# Side-chain choices in a nanobody against a CopY family regulator

The target is a bacterial CopY family transcriptional regulator: MKRLPDTELEVMKALWKLGADTPRAALDQALEDFGWASNTVNTYLARLAEKGFVSVRREGKSNRYTPLVSQEDYLAFDSRSVLSRLYGSSPRNFVAALARTGLKRQDLDELRSLLDQLEEDTKA

The starting binder is a 115-residue nanobody (VHH): QLQLVESGGGLVQAGGSMRLSCAASRNIINYAMGWHRQAPGKQRELVAKIADDFKYYADSVKGRFTISRDNTKNTVYLQMNSLKVEDTAVYYCAADDNYTLKSYWGQGTQVTVSS

In silico complex, binder last:
Amino acid sequence: MKRLPDTELEVMKALWKLGADTPRAALDQALEDFGWASNTVNTYLARLAEKGFVSVRREGKSNRYTPLVSQEDYLAFDSRSVLSRLYGSSPRNFVAALARTGLKRQDLDELRSLLDQLEEDTKA
Amino acid sequence: QLQLVESGGGLVQAGGSMRLSCAASRNIINYAMGWHRQAPGKQRELVAKIADDFKYYADSVKGRFTISRDNTKNTVYLQMNSLKVEDTAVYYCAADDNYTLKSYWGQGTQVTVSS
């Protein structure tokens, strides 16, 4: 799996939000704030299809788009990549860096709760 | 497994109104919910979709139909006003899981618009 450029990622985020078999008109509406010309969106969709992220189905005179890579799988891939590239594959280094951004007590409580859940899941 | 059950269909005169309901067996907050319809001899088409604050309507129903949901009741609605004979179809509720790509469908409810 390849990391997506920001523009292609925005198209994928819209498709993940909209789900399977998305009409082109619905995708255009979800992307309207970007102001992209139709040909620009075509280019991004073609690149995503070539990379295996999107399938295209023709229905009448319009296309329907379906994400092939789940948001769950992409986020897991992206997280592993960031840890490897910037944090020496160390969760400790990542949490230390995150803590320096000024985590609030609520954030710490939520993280502590998540760690407790993960420890329960990995105890065997 | 998410189960979807449509209700509210039936016979209505042209110009009339009808509300369809789709009850889900689980919380729907993280799903893109939609209504599709299939008229005799035609392919199934998307009528309306709701995902978070985003709503989409097919051109043929824009201004006449309104999609909404009540997350506390795990229910999605389709309010259909100014009904036309062309709106006659079986209406299906669908759910797309935004995170895992799984899709779920109801069994459908018949809407018949008479002139």

The site centres on the target's helical residues Trp16 to Leu18 and the following loop, with Gly19, Ala20 and Pro23. Flanking these are a helix carrying Ala25, Ala26, Gln29 and Ala30, and the stretch from Pro67 to Glu72. Numbering runs sequentially along each chain and follows no antibody scheme.

All structures and outcomes here are computed predictions, untested by experiment.

## 1. Asp96→Phe

The binder's Asp96, in CDR3, rests against target Gly19. Replacing it with Phe is instructive because it impairs predicted binding, so the starting design stays.

The ring still meets Gly19, but binder Asn98 loses target Lys17 while binder Tyr99 picks up target Leu75. The extra bulk probably shifts CDR3.

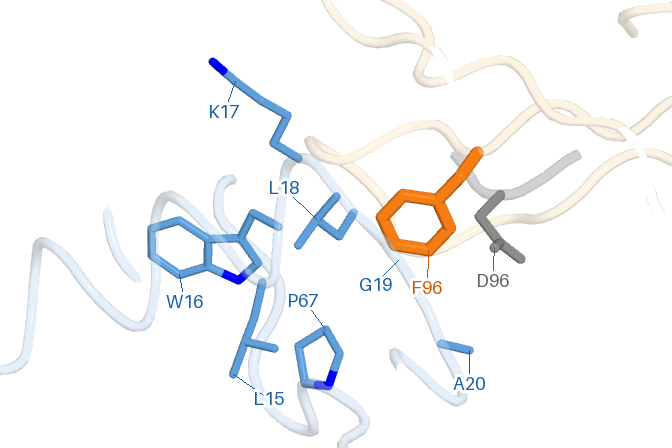
Asp96→Phe near target Leu18, Gly19 and Ala20, with the old side chain gray, the new one orange and target residues blue. Only one of the repeated predictions is pictured each time, with dashes for its possible hydrogen bonds; only those that persist from model to model count as bonds in the text.

## 2. Asp96→Lys

This step reverses the charge facing target Gly19. The prediction for Asp96→Lys: a far worse binder, which is dropped.

The model cannot place the variant reliably. A long, positive side chain may fit poorly against this loop.

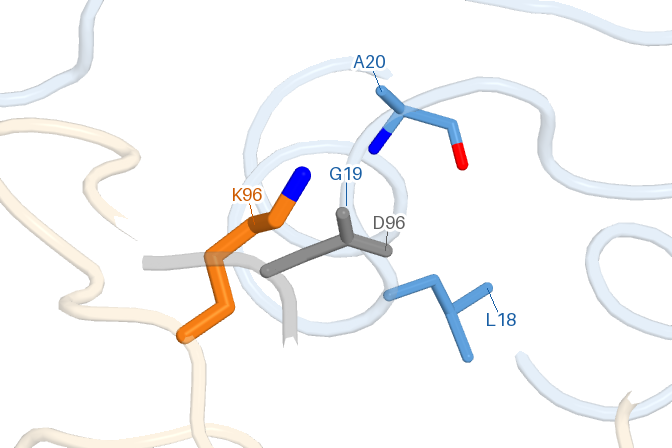
Asp96→Lys beside target Leu18, Gly19 and Ala20.

## 3. Asp96→Ile

The same aspartate on target Gly19 becomes a branched hydrophobic residue. For predicted binding, Asp96→Ile is harmful, and Asp stays.

Ile96 only grazes target Ala20. Binder Leu101 loses target Leu68 and Val69, although binder Tyr99 gains target Leu75. As with Phe, a nonpolar side chain here seems to disturb other parts of CDR3.

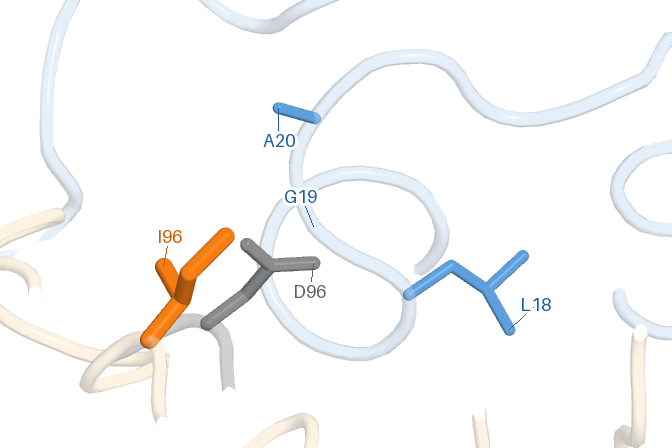
Asp96→Ile with target Leu18, Gly19 and Ala20.

## 4. Ala32→Trp

The binder's Ala32, in CDR1, sits against target Leu18. For the Ala32→Trp variant, predicted affinity falls sharply relative to the best design so far, so Ala stays.

No dependable bound structure emerges. A space that suits a methyl group probably cannot take an indole ring.

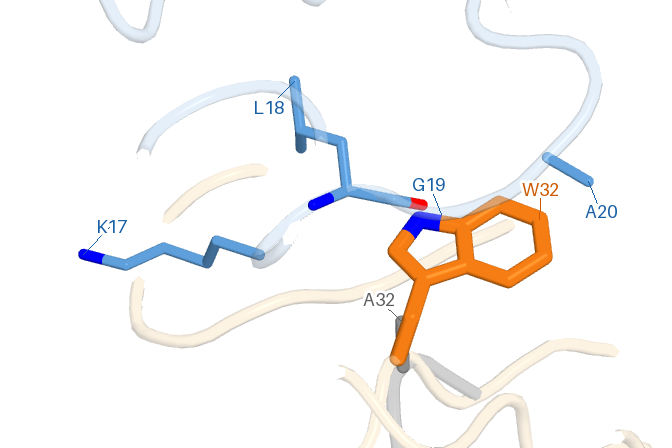
Ala32→Trp beside target Lys17 to Ala20.

## 5. Tyr56→Leu

Tyr56, in the binder's CDR2, lies on target Ala25 and Ala26. In silico, Tyr56→Leu should lower affinity greatly, and it is not kept.

Leu56 touches target Pro23 instead, and the binder's framework Leu46 loses that contact. Binder Phe54 leaves target Ala30, and the backbone hydrogen bond from binder Lys55 to target Gln29 disappears. Leucine apparently fails to keep CDR2 seated along the helix.

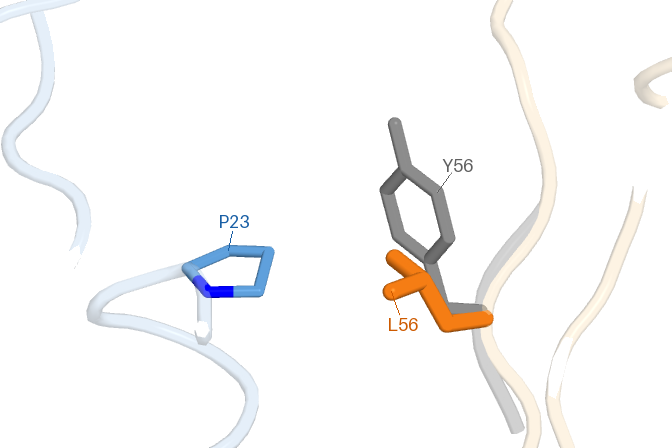
Tyr56→Leu near target Pro23, with the old binder laid onto the new pose.

## 6. Lys49→Phe + Phe54→Met + Leu101→His

Binder Lys49 hydrogen-bonds to the backbone of target Leu18, and binder Phe54 touches target Leu18, Gln29 and Ala30. Leu101, in CDR3, covers target Pro67 to Ser70. Together, these replacements within the binding region strongly disfavor modelled binding, and none is kept.

The binding geometry becomes uncertain. Losing a hydrogen-bond donor and altering hydrophobic packing could both matter, but the step cannot separate them.

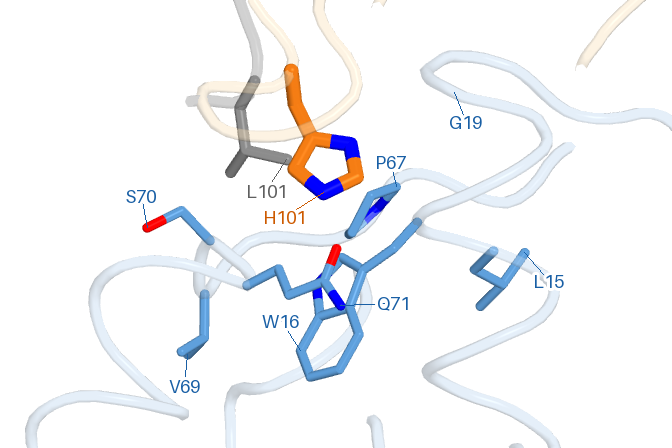
Leu101→His near target Pro67, Val69 and Ser70, with the variant laid onto the earlier design's pose.

## 7. Ala32→Asp + Tyr56→Leu + Ser103→Phe

Binder Ala32 meets target Leu18, binder Tyr56 covers target Ala25 and Ala26, and CDR3's Ser103 just brushes target Ala20. The combination is worth a look because it severely impairs predicted binding, leaving the starting design in place.

There is no trustworthy pose to inspect. Tyr56→Leu is very costly alone, so this says little about the other replacements.

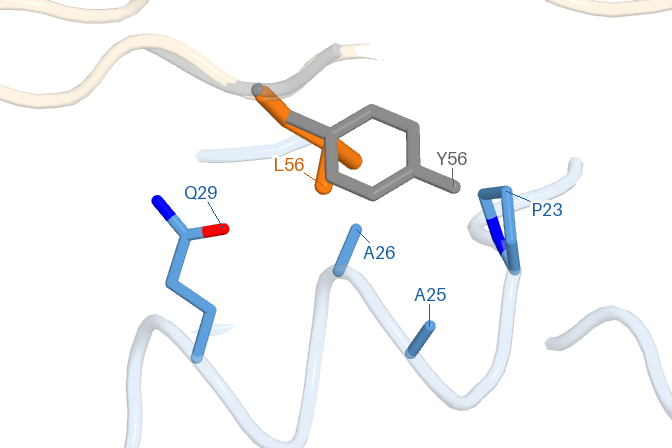
Tyr56→Leu near target Pro23, Ala25, Ala26 and Gln29, with the variant superposed on the earlier design's pose.

## 8. Tyr56→Glu

The binder's ring on target Ala25 and Ala26 gives way to a carboxylate. The prediction for Tyr56→Glu: about the same binding, so Tyr stays.

Glu56 forms a salt bridge with target Arg64, and binder Lys49 gains a hydrogen bond to the backbone of target Ala20. Binder Ala51 moves from target Lys17 to Leu18, while binder Phe54 trades Leu18 for target Pro23, which binder Leu46 loses. The new polar contacts may repay the lost ring packing, as leucine cannot.

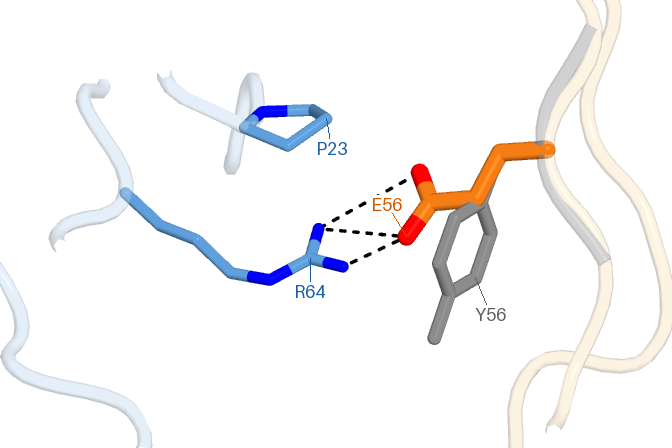
Tyr56→Glu with target Pro23 and Arg64, the old binder laid onto the new pose.

## 9. Phe54→Leu

Phe54, in the binder's CDR2, lies against target Leu18, Gln29 and Ala30. For predicted binding, Phe54→Leu is beneficial, and this becomes the best design so far.

Leu54 keeps the same partners. Binder Lys49 adds a hydrogen bond to the backbone of target Ala20 and binder Tyr99 reaches target Leu75, though binder Tyr56 loses target Ala25. The smaller hydrophobic side chain may let the surfaces settle together more easily.

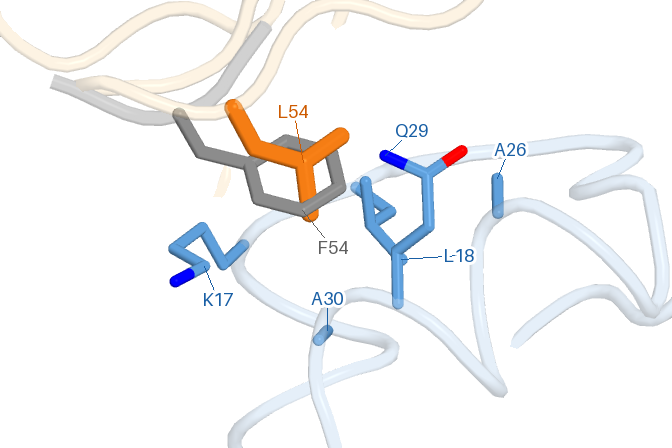
Phe54→Leu among target Leu18, Gln29 and Ala30.

## 10. Ala51→Asp + Tyr56→Asn + Leu101→Trp

In the Leu54 design, binder Ala51 touches target Lys17, binder Tyr56 meets target Pro23 and Ala26, and binder Leu101 spans target Pro67 to Ser70. For this variant, expected affinity falls far below the best design so far, and it is discarded.

The model finds no convincing arrangement. Crowding by Trp101 or lost packing at Asn56 is plausible, but neither is isolated.

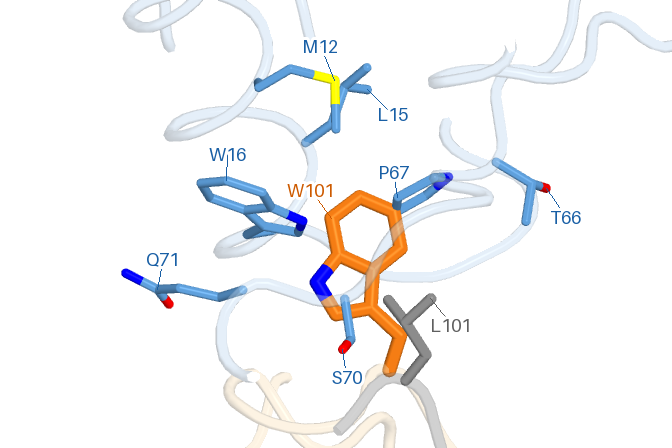
Leu101→Trp near target Trp16, Pro67 and Ser70, with the variant laid onto the earlier design's pose.

## 11. Ala51→Tyr + Lys55→Thr + Tyr99→Val

Binder Ala51 contacts target Lys17, and the backbone of binder Lys55 bonds to target Gln29. Tyr99, in CDR3, pairs backbones with target Gln71 and Glu72 and leans on both and on Leu75. In silico, these replacements should lower affinity steeply, so none carries forward.

Without a reliable complex, the cause is open. Tyr51 may be too large, or Val99 may suit the backbone pairing poorly.

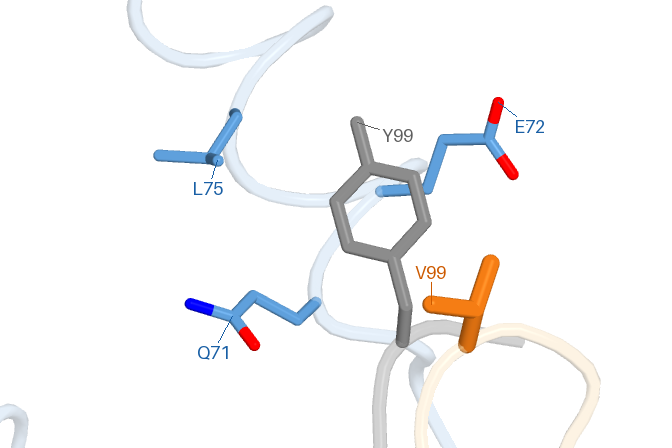
Tyr99→Val beside target Gln71, Glu72 and Leu75.

## 12. Lys102→Ala

The binder's Lys102 has no lasting contact with the target. Lys102→Ala within CDR3 favors predicted binding and joins Leu54 in the best design so far.

Ala102 makes no steady contact either, and binder Asn98 loses its packing against target Lys17. The contacts do not explain the gain.

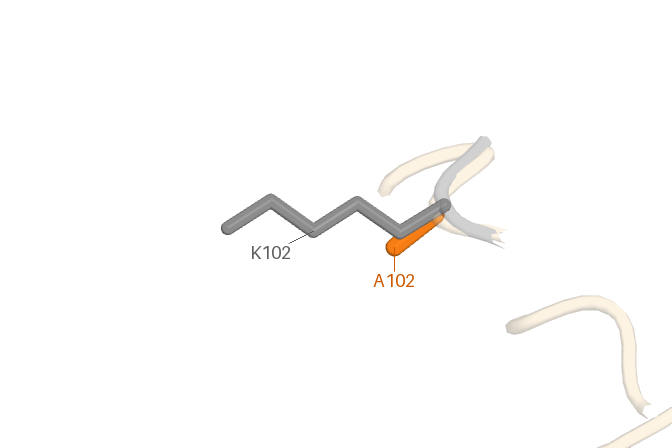
Lys102→Ala, with no target residue close enough to draw.

## 13. Lys49→Phe

Lys49, in the binder's CDR2, now hydrogen-bonds to the backbone of target Leu18 and Ala20. Lys49→Phe deserves attention because it impairs modelled binding, so Lys stays.

Phe49 rests against target Leu18 and Ala26, but its ring cannot donate those hydrogen bonds. The added packing seems a poor substitute.

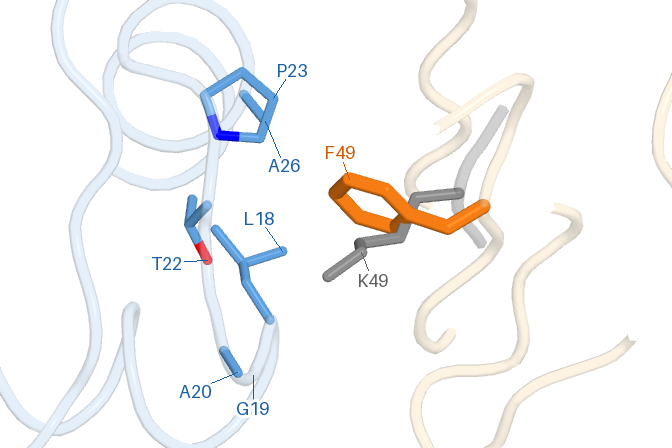
Lys49→Phe near target Leu18, Ala20 and Ala26.

## 14. Asp97→Ser + Asn98→Gln + Tyr99→Arg

In CDR3, Asp97 has no steady target partner, and Asn98 only skims target Trp16, Lys17 and Gln71. Binder Tyr99 pairs backbones with target Gln71 and Glu72 and leans on Gln71. The prediction for the combination: a better binder, and all three replacements carry forward.

Ser97 lightly touches target Trp16. Gln98 lies against Trp16 and Lys17 and hydrogen-bonds to the Lys17 backbone. Arg99 gives up target Gln71 but keeps the backbone bond to Glu72 and adds a salt bridge with it. Longer reach and complementary charge are plausible reasons, though no single replacement can be credited.

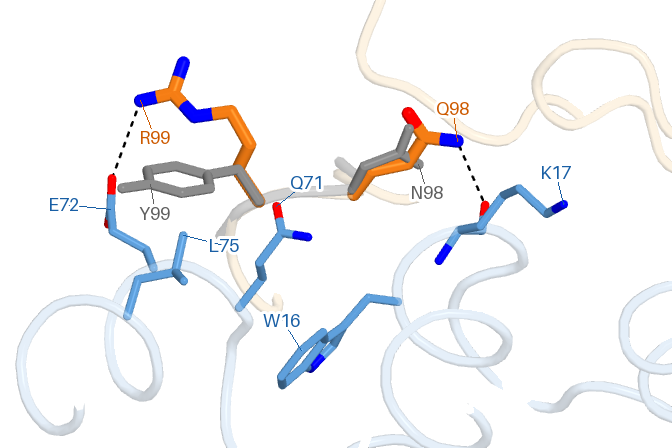
Tyr99→Arg + Asn98→Gln with target Trp16, Lys17, Gln71 and Glu72.

## 15. Asp96→Thr

Binder Asp96 now rests on target Gly19 and Ala20 and hydrogen-bonds to the Ala20 backbone. For predicted binding, Asp96→Thr is essentially inconsequential, and Asp stays.

Thr96 keeps only Gly19, while binder Lys49 gains packing against target Leu18. Set beside Phe, Lys and Ile, this suggests that being small and polar matters more than being negative, although those variants come from the starting design.

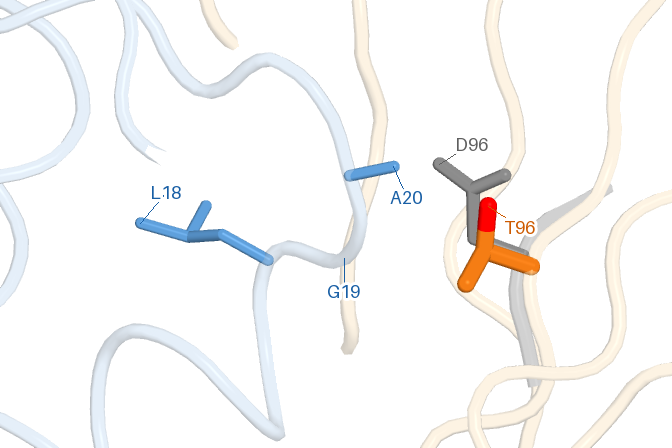
Asp96→Thr beside target Leu18, Gly19 and Ala20.

## 16. Lys55→Thr

The binder's Lys55 hydrogen-bonds through its backbone to target Gln29. For the Lys55→Thr variant, computed affinity stays roughly level with the best design so far, and Lys is retained.

Thr55 makes the same bond, which probably explains why the side chain matters little.

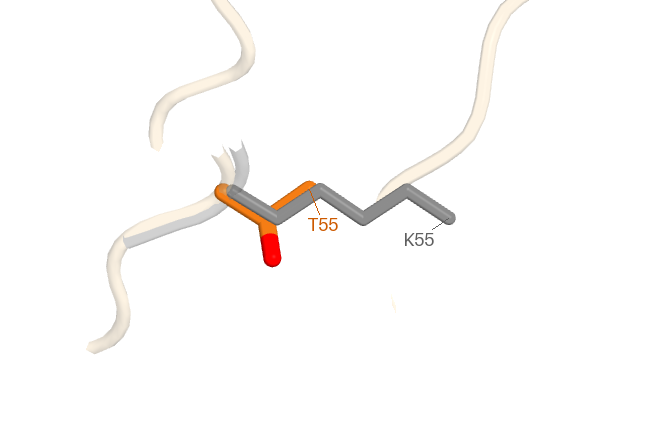
Lys55→Thr, with no target residue near enough to draw.

## What the target wants from a binder

The best design overall comes from step 14 and carries Phe54→Leu + Asp97→Ser + Asn98→Gln + Tyr99→Arg + Lys102→Ala. It is predicted to bind far better than the start, with a confidently modelled interface.

Its sequence is: QLQLVESGGGLVQAGGSMRLSCAASRNIINYAMGWHRQAPGKQRELVAKIADDLKYYADSVKGRFTISRDNTKNTVYLQMNSLKVEDTAVYYCAADSQRTLASYWGQGTQVTVSS

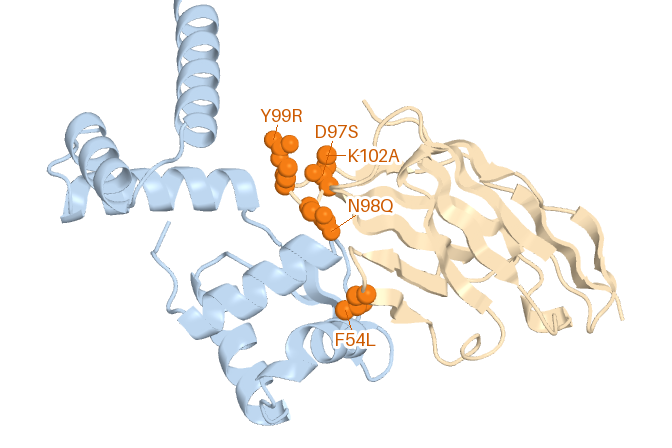
The whole final complex, with the target pale blue, the binder pale orange and side chains that differ from the start as orange spheres.

At the centre of the site, the predictions favor polar partners for the target's backbone from Lys17 to Ala20. That means a donor such as Lys at binder position 49 and a small polar residue, Asp or Thr, at 96. They also favor Ser97, Gln98 and Arg99 as a set, with Gln reaching target Lys17 and Arg pairing with target Glu72.

Around that centre, they favor compact hydrophobic contacts on target Leu18, with Ala at binder position 32 and Leu over Phe at 54. Position 56 takes either Tyr for packing or Glu for a salt bridge to target Arg64. Binder Ala51 and Leu101 also carry the interface, though they are varied only in combinations. Position 55 tolerates Thr, and Ala is preferred to Lys at 102 for reasons the contacts leave unclear.

For predicted binding, the binder choices to avoid are Trp at 32, Phe at 49, Leu at 56, and bulky, hydrophobic or positive side chains at 96.